Q: The target is a nucleotidyltransferase domain-containing protein from Chloroflexota: MREYHWPAEGTQLVAGVQPPGFAPVTEEALDEIVRRIVAELQPEKIILFGSYAYGAPSGDSDADLLVIMETDARSADRYLAVSRLLRPRPFPLDILVKTPGEIAQALERGDFFIHEIVTQGRVLYERYH

The starting design is a 79-residue minibinder: QDDFTARVIRRAYEELRRRVPDVTPDEDAFLKRLFLRVVERSLLPEPYSDEEIRETVAEFLEDAAQDAKERLARRRAAQ

The two are predicted to dock like this:
């Protein structure tokens, strides 16, 4: 069995905010989400971004996830593949799915949104280096 | 291109609301903000016609509606 290394680097989870009516966004809850996605979809990388990674989350904030995986699916179907695994939601989630090629192309053209995610986001999972 | 994007968003939200009836004006505003983000990230990278929104992406809209219902239920319980 090949080992998968969990990166130790990245921003710290911005803890302590609990969305009303949901469980807190904790390391343990994020780890469970990661396990579900990895087991079913075999992504290259999962990154937490947005307010829980480098901002100031509020009670209305989503935990923003970028899932990087190889796929030929259209965007709506990519979203569905991940969303189904995370129902019911433990807390509000916003899901973005891109291929490694799409990420590389976005970085090459200077996409600030993708650049911020990959440089400032918290890597929750990365397939073996 | 702006007119097309606005049309897609409006039509998709109308379809979502058929699945999530009986919301207050404040809840409607909340759902609109939520939905705009999901659509921008997961639907709009690809063009969809009005017909495609209703017929081709129905499964996407069912999933979004389920998410909206869960959020509303928990938001109402927290009040």
């Amino acid at each position: 069995m090949r080992e998968y290394h969990w990166p130790a680097e990245g921003t710290q989870l911005v803890a302590g905010v609990q969305p009303p009516g949901f469980a807190p966004v904790t390391e343990e809850a994020l780890d469970e989400i990661v396990r579900r996605i990895v087991a079913e979809l075999q992504p290259e990388k999962i990154i937490l971004f947005g307010s829980y990674a480098y901002g100031a989350p509020s009670g209305d904030s989503d935990a923003d996830l970028l899932v990087i995986m190889e796929t030929d699916a259209r965007s709506a179907d990519r979203y569905l593949a991940v969303s189904r695994l995370l129902r019911p939601r433990p807390f509000p989630l916003d899901i973005l799915v891109k291929t490694p090629g799409e990420i590389a192309q976005a970085l090459e053209r200077g996409d600030f949104f993708i650049h911020e995610i990959v440089t400032q986001g918290r890597v929750l999972y990365e397939r073996y280096h | 291109q702006d007119d097309f994007t606005a049309r897609v968003i409006r039509r998709a939200y109308e379809e979502l609301r058929r699945r999530v009836p009986d919301v207050t004006p404040d809840e409607d505003a909340f759902l609109k903000r939520l939905f705009l983000r999901v659509v921008e990230r997961s639907l709009l990278p690809e063009p969809y016609s009005d017909e495609e929104i209703r017929e081709t992406v129905a499964e996407f809209l069912e999933d979004a509606a389920q998410d909206a219902k869960e959020r509303l239920a928990r938001r109402r319980a927290a009040q």

Where do they meet?

A: The binder's second and third helices and their connecting loop cover the target helix carrying Ala76, Tyr79 and Leu80. Around it, the target offers acidic Asp62, Asp64 and Asp94 and basic Arg74, Arg87 and Arg89. All structures and outcomes here come from a prediction model, and none of the binding is measured.

Q: What does Phe60→Lys/Gln66→Glu do? Phe60 rests on target Ala76 and Tyr79, and Gln66 on target Arg87.

A: It scores below the start, which remains the working design. Lys60 keeps Tyr79 but loses Ala76, while Glu66 still meets Arg87. The binder shifts, and its Val38 and Ser42 leave Tyr79. A charge may suit this nonpolar patch poorly.

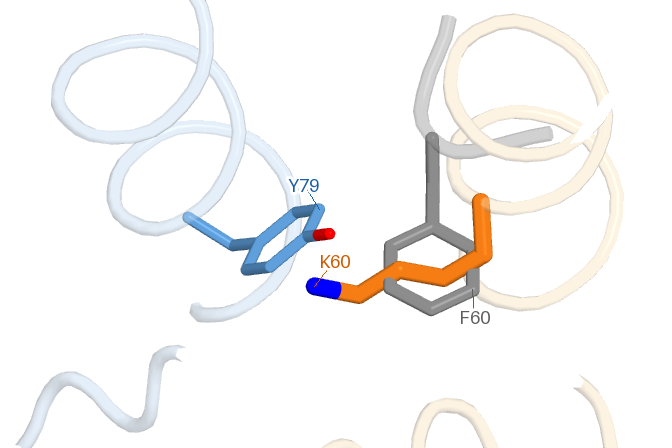
Phe60→Lys beside target Tyr79, with the old binder overlaid on the new pose, the old side chain gray, the new orange and target residues blue. Only one of the repeated predictions is pictured each time, with dashes for its possible hydrogen bonds; the description keeps to bonds found in a majority of the models.

Q: And Phe30→Tyr/Ser42→Thr? Phe30 has no stable partner; Ser42 lies against target Tyr79 and makes a backbone hydrogen bond with target Ala76.

A: This outperforms the start in silico and becomes the working design. Thr42 contacts target Ser75 and Tyr79, with a backbone hydrogen bond to Ser75, and Tyr30 grazes target Asp60. Threonine's extra methyl may improve the fit, though either change could be responsible.

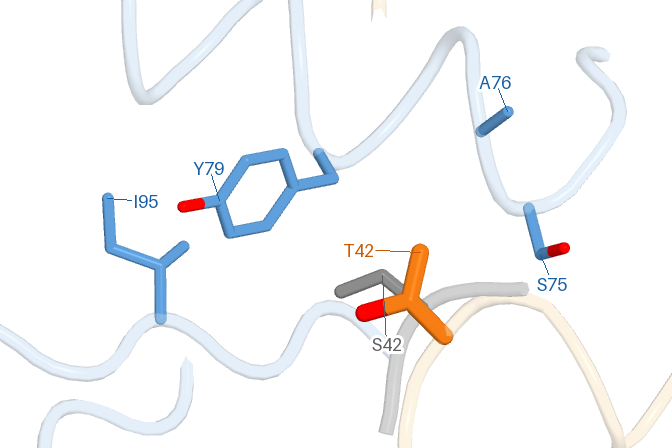
Ser42→Thr with target Ser75, Ala76, Tyr79 and Ile95.

Q: What about Arg33→Leu/Glu59→Ala/Asp63→Ala? Arg33 brushes target Asp60, and Glu59 target Leu80. Asp63 touches Leu80, hydrogen-bonds to target Ser83 and forms a salt bridge with target Arg87.

A: The design ranks worse and is dropped. Leu33 loses contact, Ala59 still brushes Leu80, and Ala63 hardly reaches its former partners. The missing carboxylate at 63 is the likeliest cost.

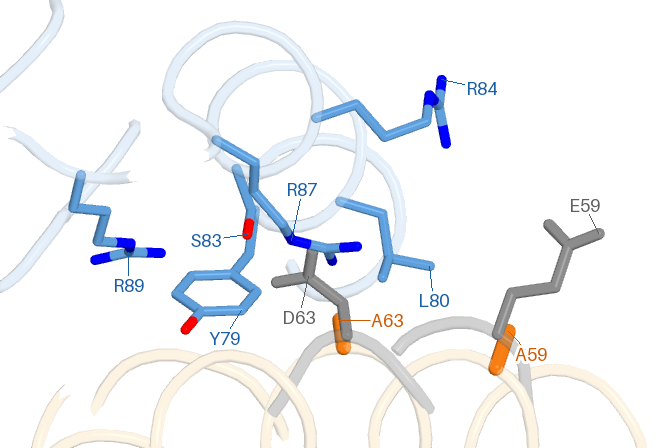
Asp63→Ala and Glu59→Ala near target Leu80, Ser83, Arg84 and Arg87.

Q: How does Leu43→Val/Arg74→Thr fare? Leu43 skims target Ser75 and Ala76. The binder's Arg74 lies on target Gly21 and Phe22, hydrogen-bonding to the Gly21 backbone.

A: It scores level with the working design, which stays. Val43 loses contact, while Thr74 keeps both neighbors without the hydrogen bond, suggesting that bond matters little.

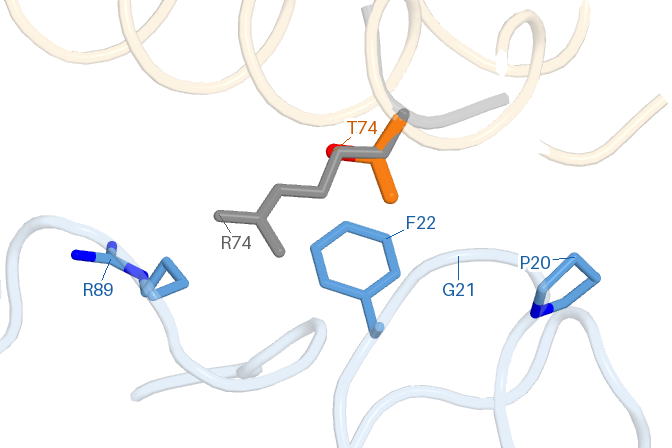
Binder Arg74→Thr with target Pro20, Gly21, Phe22 and Arg89.

Q: Take Arg41→Phe/Glu70→Lys. Arg41 pairs with target Asp64 and Asp94 and touches target Phe113; Glu70 rests on target Pro88.

A: The ranking is essentially unchanged, and neither is kept. The binder moves, with Phe41 only grazing target Ser75 and Lys70 bonding to the target's Arg89 backbone. New contacts, including a salt bridge from binder Glu59 to target Arg87, may offset those lost.

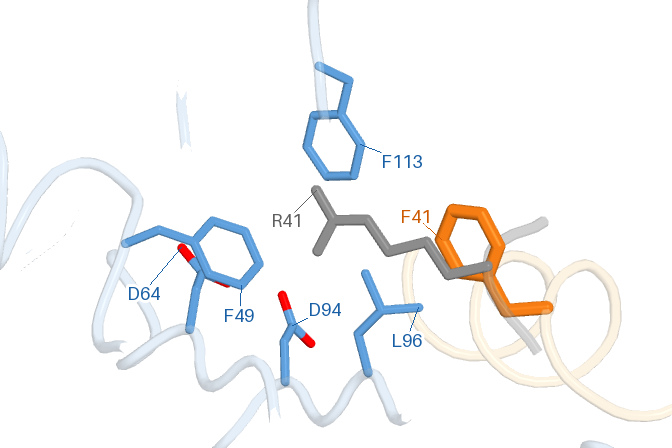
Arg41→Phe with target Phe49, Asp64, Asp94, Leu96 and Phe113.

Q: What of Glu46→Asp/Phe60→Asp? Glu46 forms a salt bridge with target Arg74 and bonds to the target's Ser75 backbone. Phe60 covers target Ala76 and Tyr79.

A: The pair is predicted to impair binding and is set aside. Asp46 bonds to Ser75 but loses the salt bridge, and Asp60 only skims target Ala76 and Leu80. Losing the ring's nonpolar cover again seems a plausible cause.

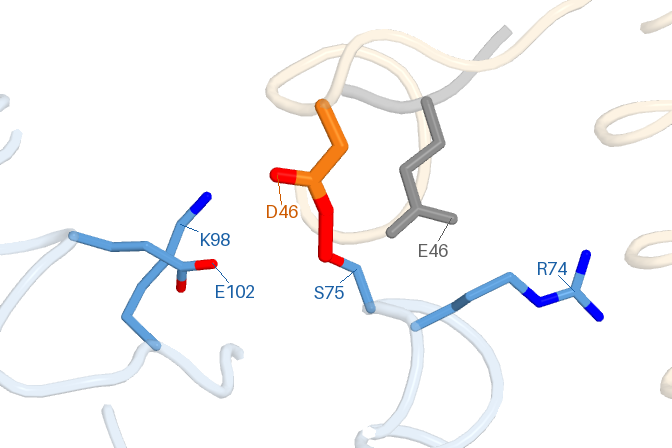
Glu46→Asp with target Arg74, Ser75, Lys98 and Glu102.

Q: And Glu46→Gln/Tyr48→Glu? Both original residues touch target Arg74 and Ser75, and Tyr48 also bonds to the target's Ala76 backbone.

A: It ranks about the same, so the working design stands. Neither new residue holds a contact, which suggests these loop interactions are dispensable in this pose.

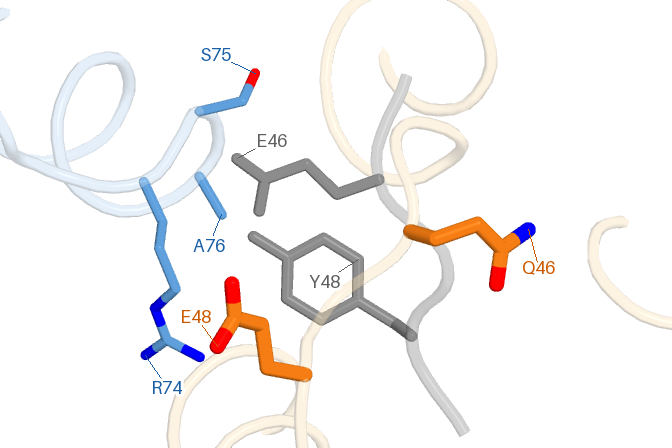
Glu46→Gln and Tyr48→Glu near target Arg74, Ser75 and Ala76.

Q: What happens with Glu52→Leu/Glu59→Asp/Glu70→Ser? Glu52 pairs with target Arg74, Glu59 brushes target Leu80, and Glu70 touches target Pro88.

A: It underperforms in silico and is discarded. Leu52 meets Arg74 without a salt bridge, Asp59 still brushes Leu80, and Ser70 loses contact. Removing acids from beside the target's arginines may contribute.

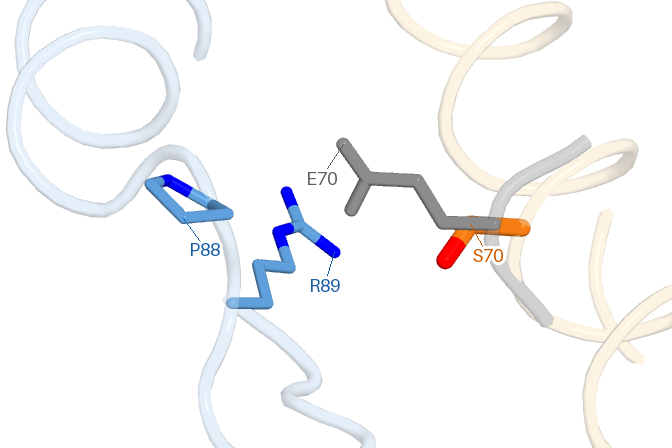
Glu70→Ser near target Pro88 and Arg89.

Q: How about Val38→Thr/Gln66→Ala? Val38 sits against target Tyr79, and Gln66 against target Arg87.

A: This scores above the working design and replaces it. Both new residues keep the same partners. Binder Glu70 gains a hydrogen bond to the target's Arg89 backbone, while binder Tyr48 loses its hydrogen bonds. Alanine favors helices, which might help, but the contacts offer no clear explanation.

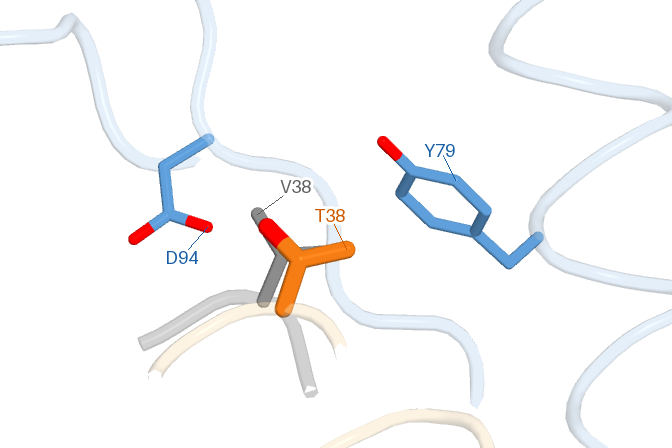
Val38→Thr with target Tyr79 and Asp94.

Q: Consider Asp63→Asn/Glu70→Gln/Arg71→Lys. Asp63 holds target Leu80, Ser83 and Arg87; Glu70 meets target Pro88 and Arg89; Arg71 engages target Asp62, Pro92 and the Leu93 backbone.

A: It ranks far worse and is dropped. In a shifted pose, Asn63 moves to Arg89, Gln70 moves to target Phe22, and Lys71 keeps only the Asp62 salt bridge. An amide cannot replace Asp63's charge pairing with Arg87, which may be part of the loss.

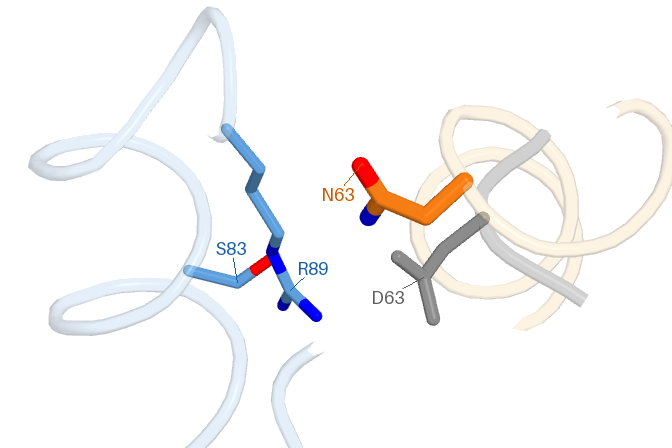
Asp63→Asn near target Ser83 and Arg89, with the old binder overlaid on the new pose.

Q: What does Glu70→Asn/Arg75→Pro do? Glu70 touches target Pro88 and bonds to the target's Arg89 backbone, while Arg75 pairs with target Asp60.

A: The design scores below the working design and is not kept. The binder shifts; Asn70 retains the hydrogen bond but leaves Pro88, and Pro75 has no partner. Besides removing a salt bridge, proline may disturb the helix.

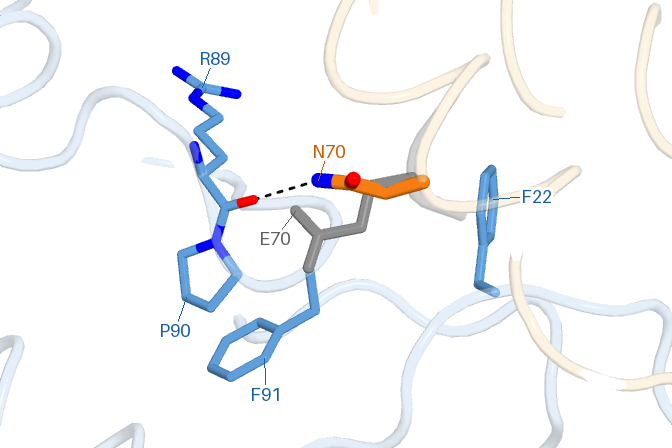
Glu70→Asn near target Phe22, Arg89, Pro90 and Phe91, with the old binder overlaid on the new pose.

Q: And Arg41→Trp/Asp50→Pro/Lys69→Glu? Arg41 forms a salt bridge with target Asp94, and the other two make no lasting target contact.

A: These are predicted to improve binding, and all enter the working design. Trp41 spreads across target Phe49, Asp94, Ile95, Leu96 and Phe113. The binder resettles, bringing its Tyr30 against target Phe22, Arg89 and Pro92. Pro50 and Glu69 touch no target residue, so the likely contributor is the large indole, covering a mostly nonpolar surface that phenylalanine missed.

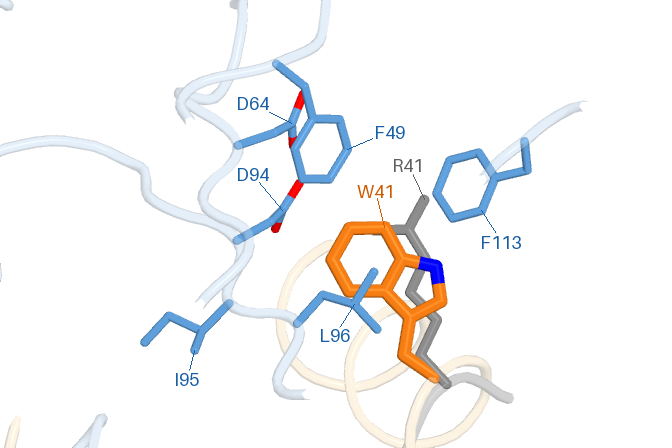
Arg41→Trp with target Phe49, Asp64, Asp94, Ile95, Leu96 and Phe113.

Q: What about Arg33→Lys/Glu46→Pro? Arg33 now pairs with target Asp62, and Glu46 hydrogen-bonds to target Ser75.

A: It underperforms by a wide margin in silico and is discarded. Lys33 keeps the salt bridge, and Pro46 makes a backbone hydrogen bond with target Arg74. Binder Trp41 loses target Phe49 and Asp94, perhaps because proline reshapes the nearby loop, though lysine may share the blame.

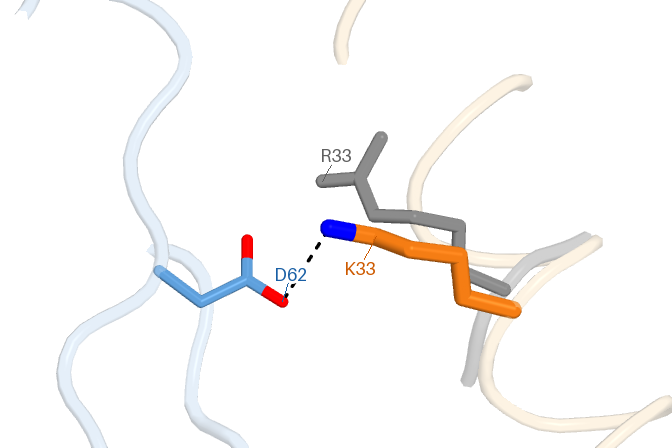
Arg33→Lys beside target Asp62, with the old binder overlaid on the new pose.

Q: Take Arg33→Phe/Leu34→His. Arg33 has that salt bridge to target Asp62, and Leu34 leans on target Arg89.

A: This is predicted to impair binding severely, so the working design stays. Phe33 only grazes target Asp62 and Asp94. His34 bonds to target Tyr79 and Arg89, while binder Tyr30 loses its bond to Arg89. An uncharged ring probably suits these aspartates poorly.

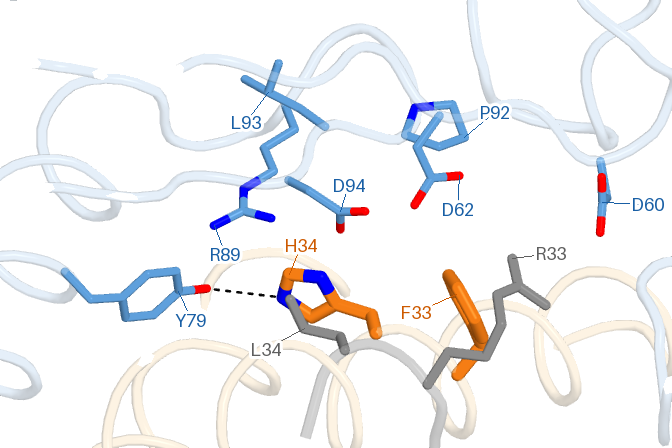
Leu34→His and Arg33→Phe with target Asp62, Tyr79, Arg89 and Asp94.

Q: How does Ala66→Ser/Arg74→Leu fare? Ala66 touches target Arg87, and the binder's Arg74 now touches target Pro88.

A: It scores on a par with the working design and is not adopted. Both contacts persist, and Ser66 adds a hydrogen bond to Arg87, perhaps too exposed to count for much.

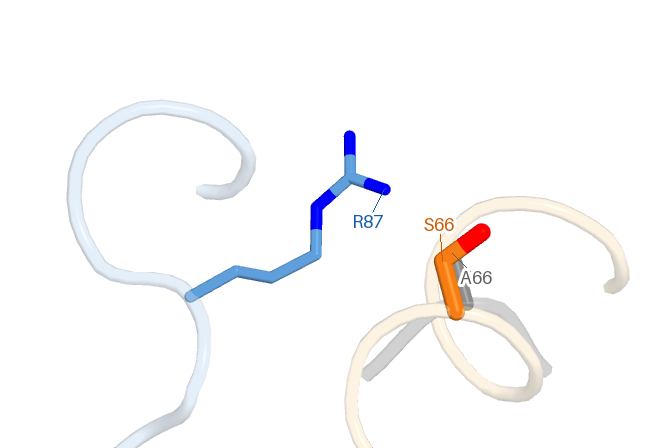
Ala66→Ser beside target Arg87.

Q: And Glu46→Ala/Asp63→Ala? Glu46 bonds to target Ser75, while Asp63 engages target Leu80, Ser83 and Arg87.

A: The pair scores far below the working design and is dropped. Ala46 loses contact, and Ala63 only skims its old partners. Each design replacing Asp63 ranks worse, which implicates its carboxylate, although Glu46 may also matter in this pose.

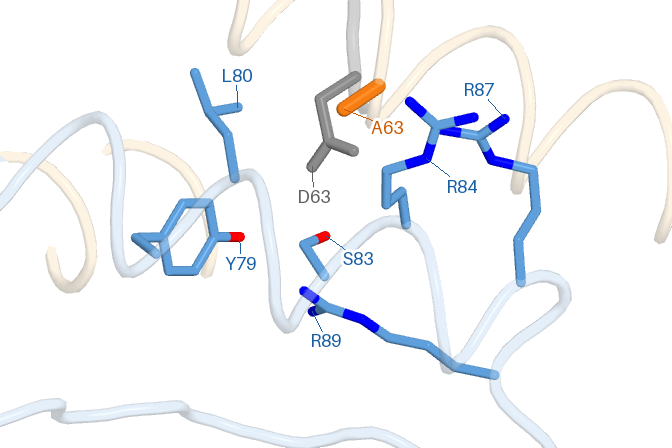
Asp63→Ala near target Leu80, Ser83 and Arg87.

Q: What of Arg33→Val/Phe60→Trp? Arg33 pairs with target Asp62, and Phe60 covers target Ala76, Tyr79 and Leu80.

A: It ranks much worse and is set aside. Val33 has no partner, and Trp60 keeps only Tyr79. The binder moves, pulling its Tyr30 off target Phe22, Arg89 and Pro92. The lost salt bridge, an oversized ring or both could be responsible.

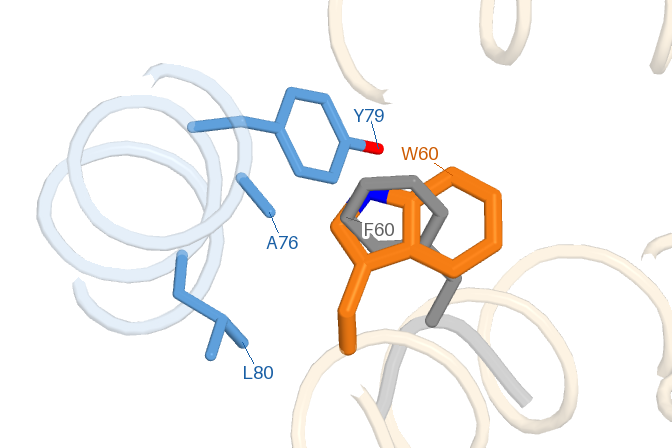
Phe60→Trp with target Ala76, Tyr79 and Leu80.

Q: What happens with Arg7→Glu/Thr56→Ser? Arg7 has no stable target contact, and Thr56 brushes target Ala76.

A: This outperforms the working design in silico and replaces it. Glu7 makes no contact either, and Ser56 still brushes Ala76. Binder Tyr48 gains packing against Ala76, while contacts with target Tyr79 and Arg87 are lost elsewhere. These small differences leave the gain unexplained.

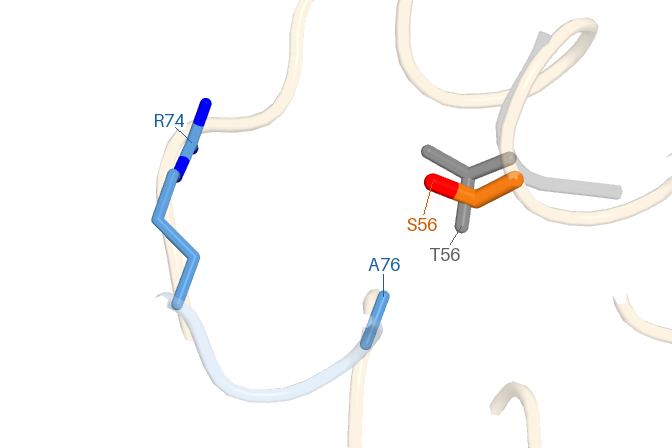
Thr56→Ser near target Arg74 and Ala76.

Q: Which design comes out best overall?

A: That one, which ranks far better than the start and has a confidently predicted interface. It carries Arg7→Glu/Phe30→Tyr/Val38→Thr/Arg41→Trp/Ser42→Thr/Asp50→Pro/Thr56→Ser/Gln66→Ala/Lys69→Glu.

Its sequence is: QDDFTAEVIRRAYEELRRRVPDVTPDEDAYLKRLFLRTVEWTLLPEPYSPEEIRESVAEFLEDAAADAEERLARRRAAQ

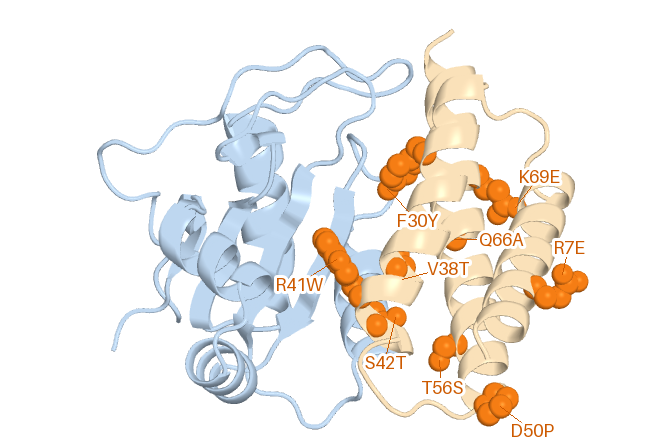
The final complex, with the target pale blue, the binder pale orange and side chains that differ from the start as orange spheres.

Q: So what does this target want from a binder?

A: The predictions favor nonpolar cover bordered by matched charges, though no change appears alone, so individual credit is inferred. Tryptophan at binder position 41 covers target Phe49, Ile95, Leu96 and Phe113. Phenylalanine at 60 and threonines at 38 and 42 surround target Tyr79, and tyrosine at 30 lies on target Phe22 and Pro92.

Among charges, they favor aspartate at 63 for target Ser83 and Arg87, and arginine at 33 for target Asp62. Binder Arg37, never varied, pairs with target Asp64 and Asp94. Position 74 appears tolerant, and small residues suffice at 66.

The predictions argue against neutralizing Asp63, replacing Arg33 even with lysine, or putting a charge or a larger ring at 60. They also counsel caution with proline at 46 or 75, and with removing Glu46 once Trp41 is in place.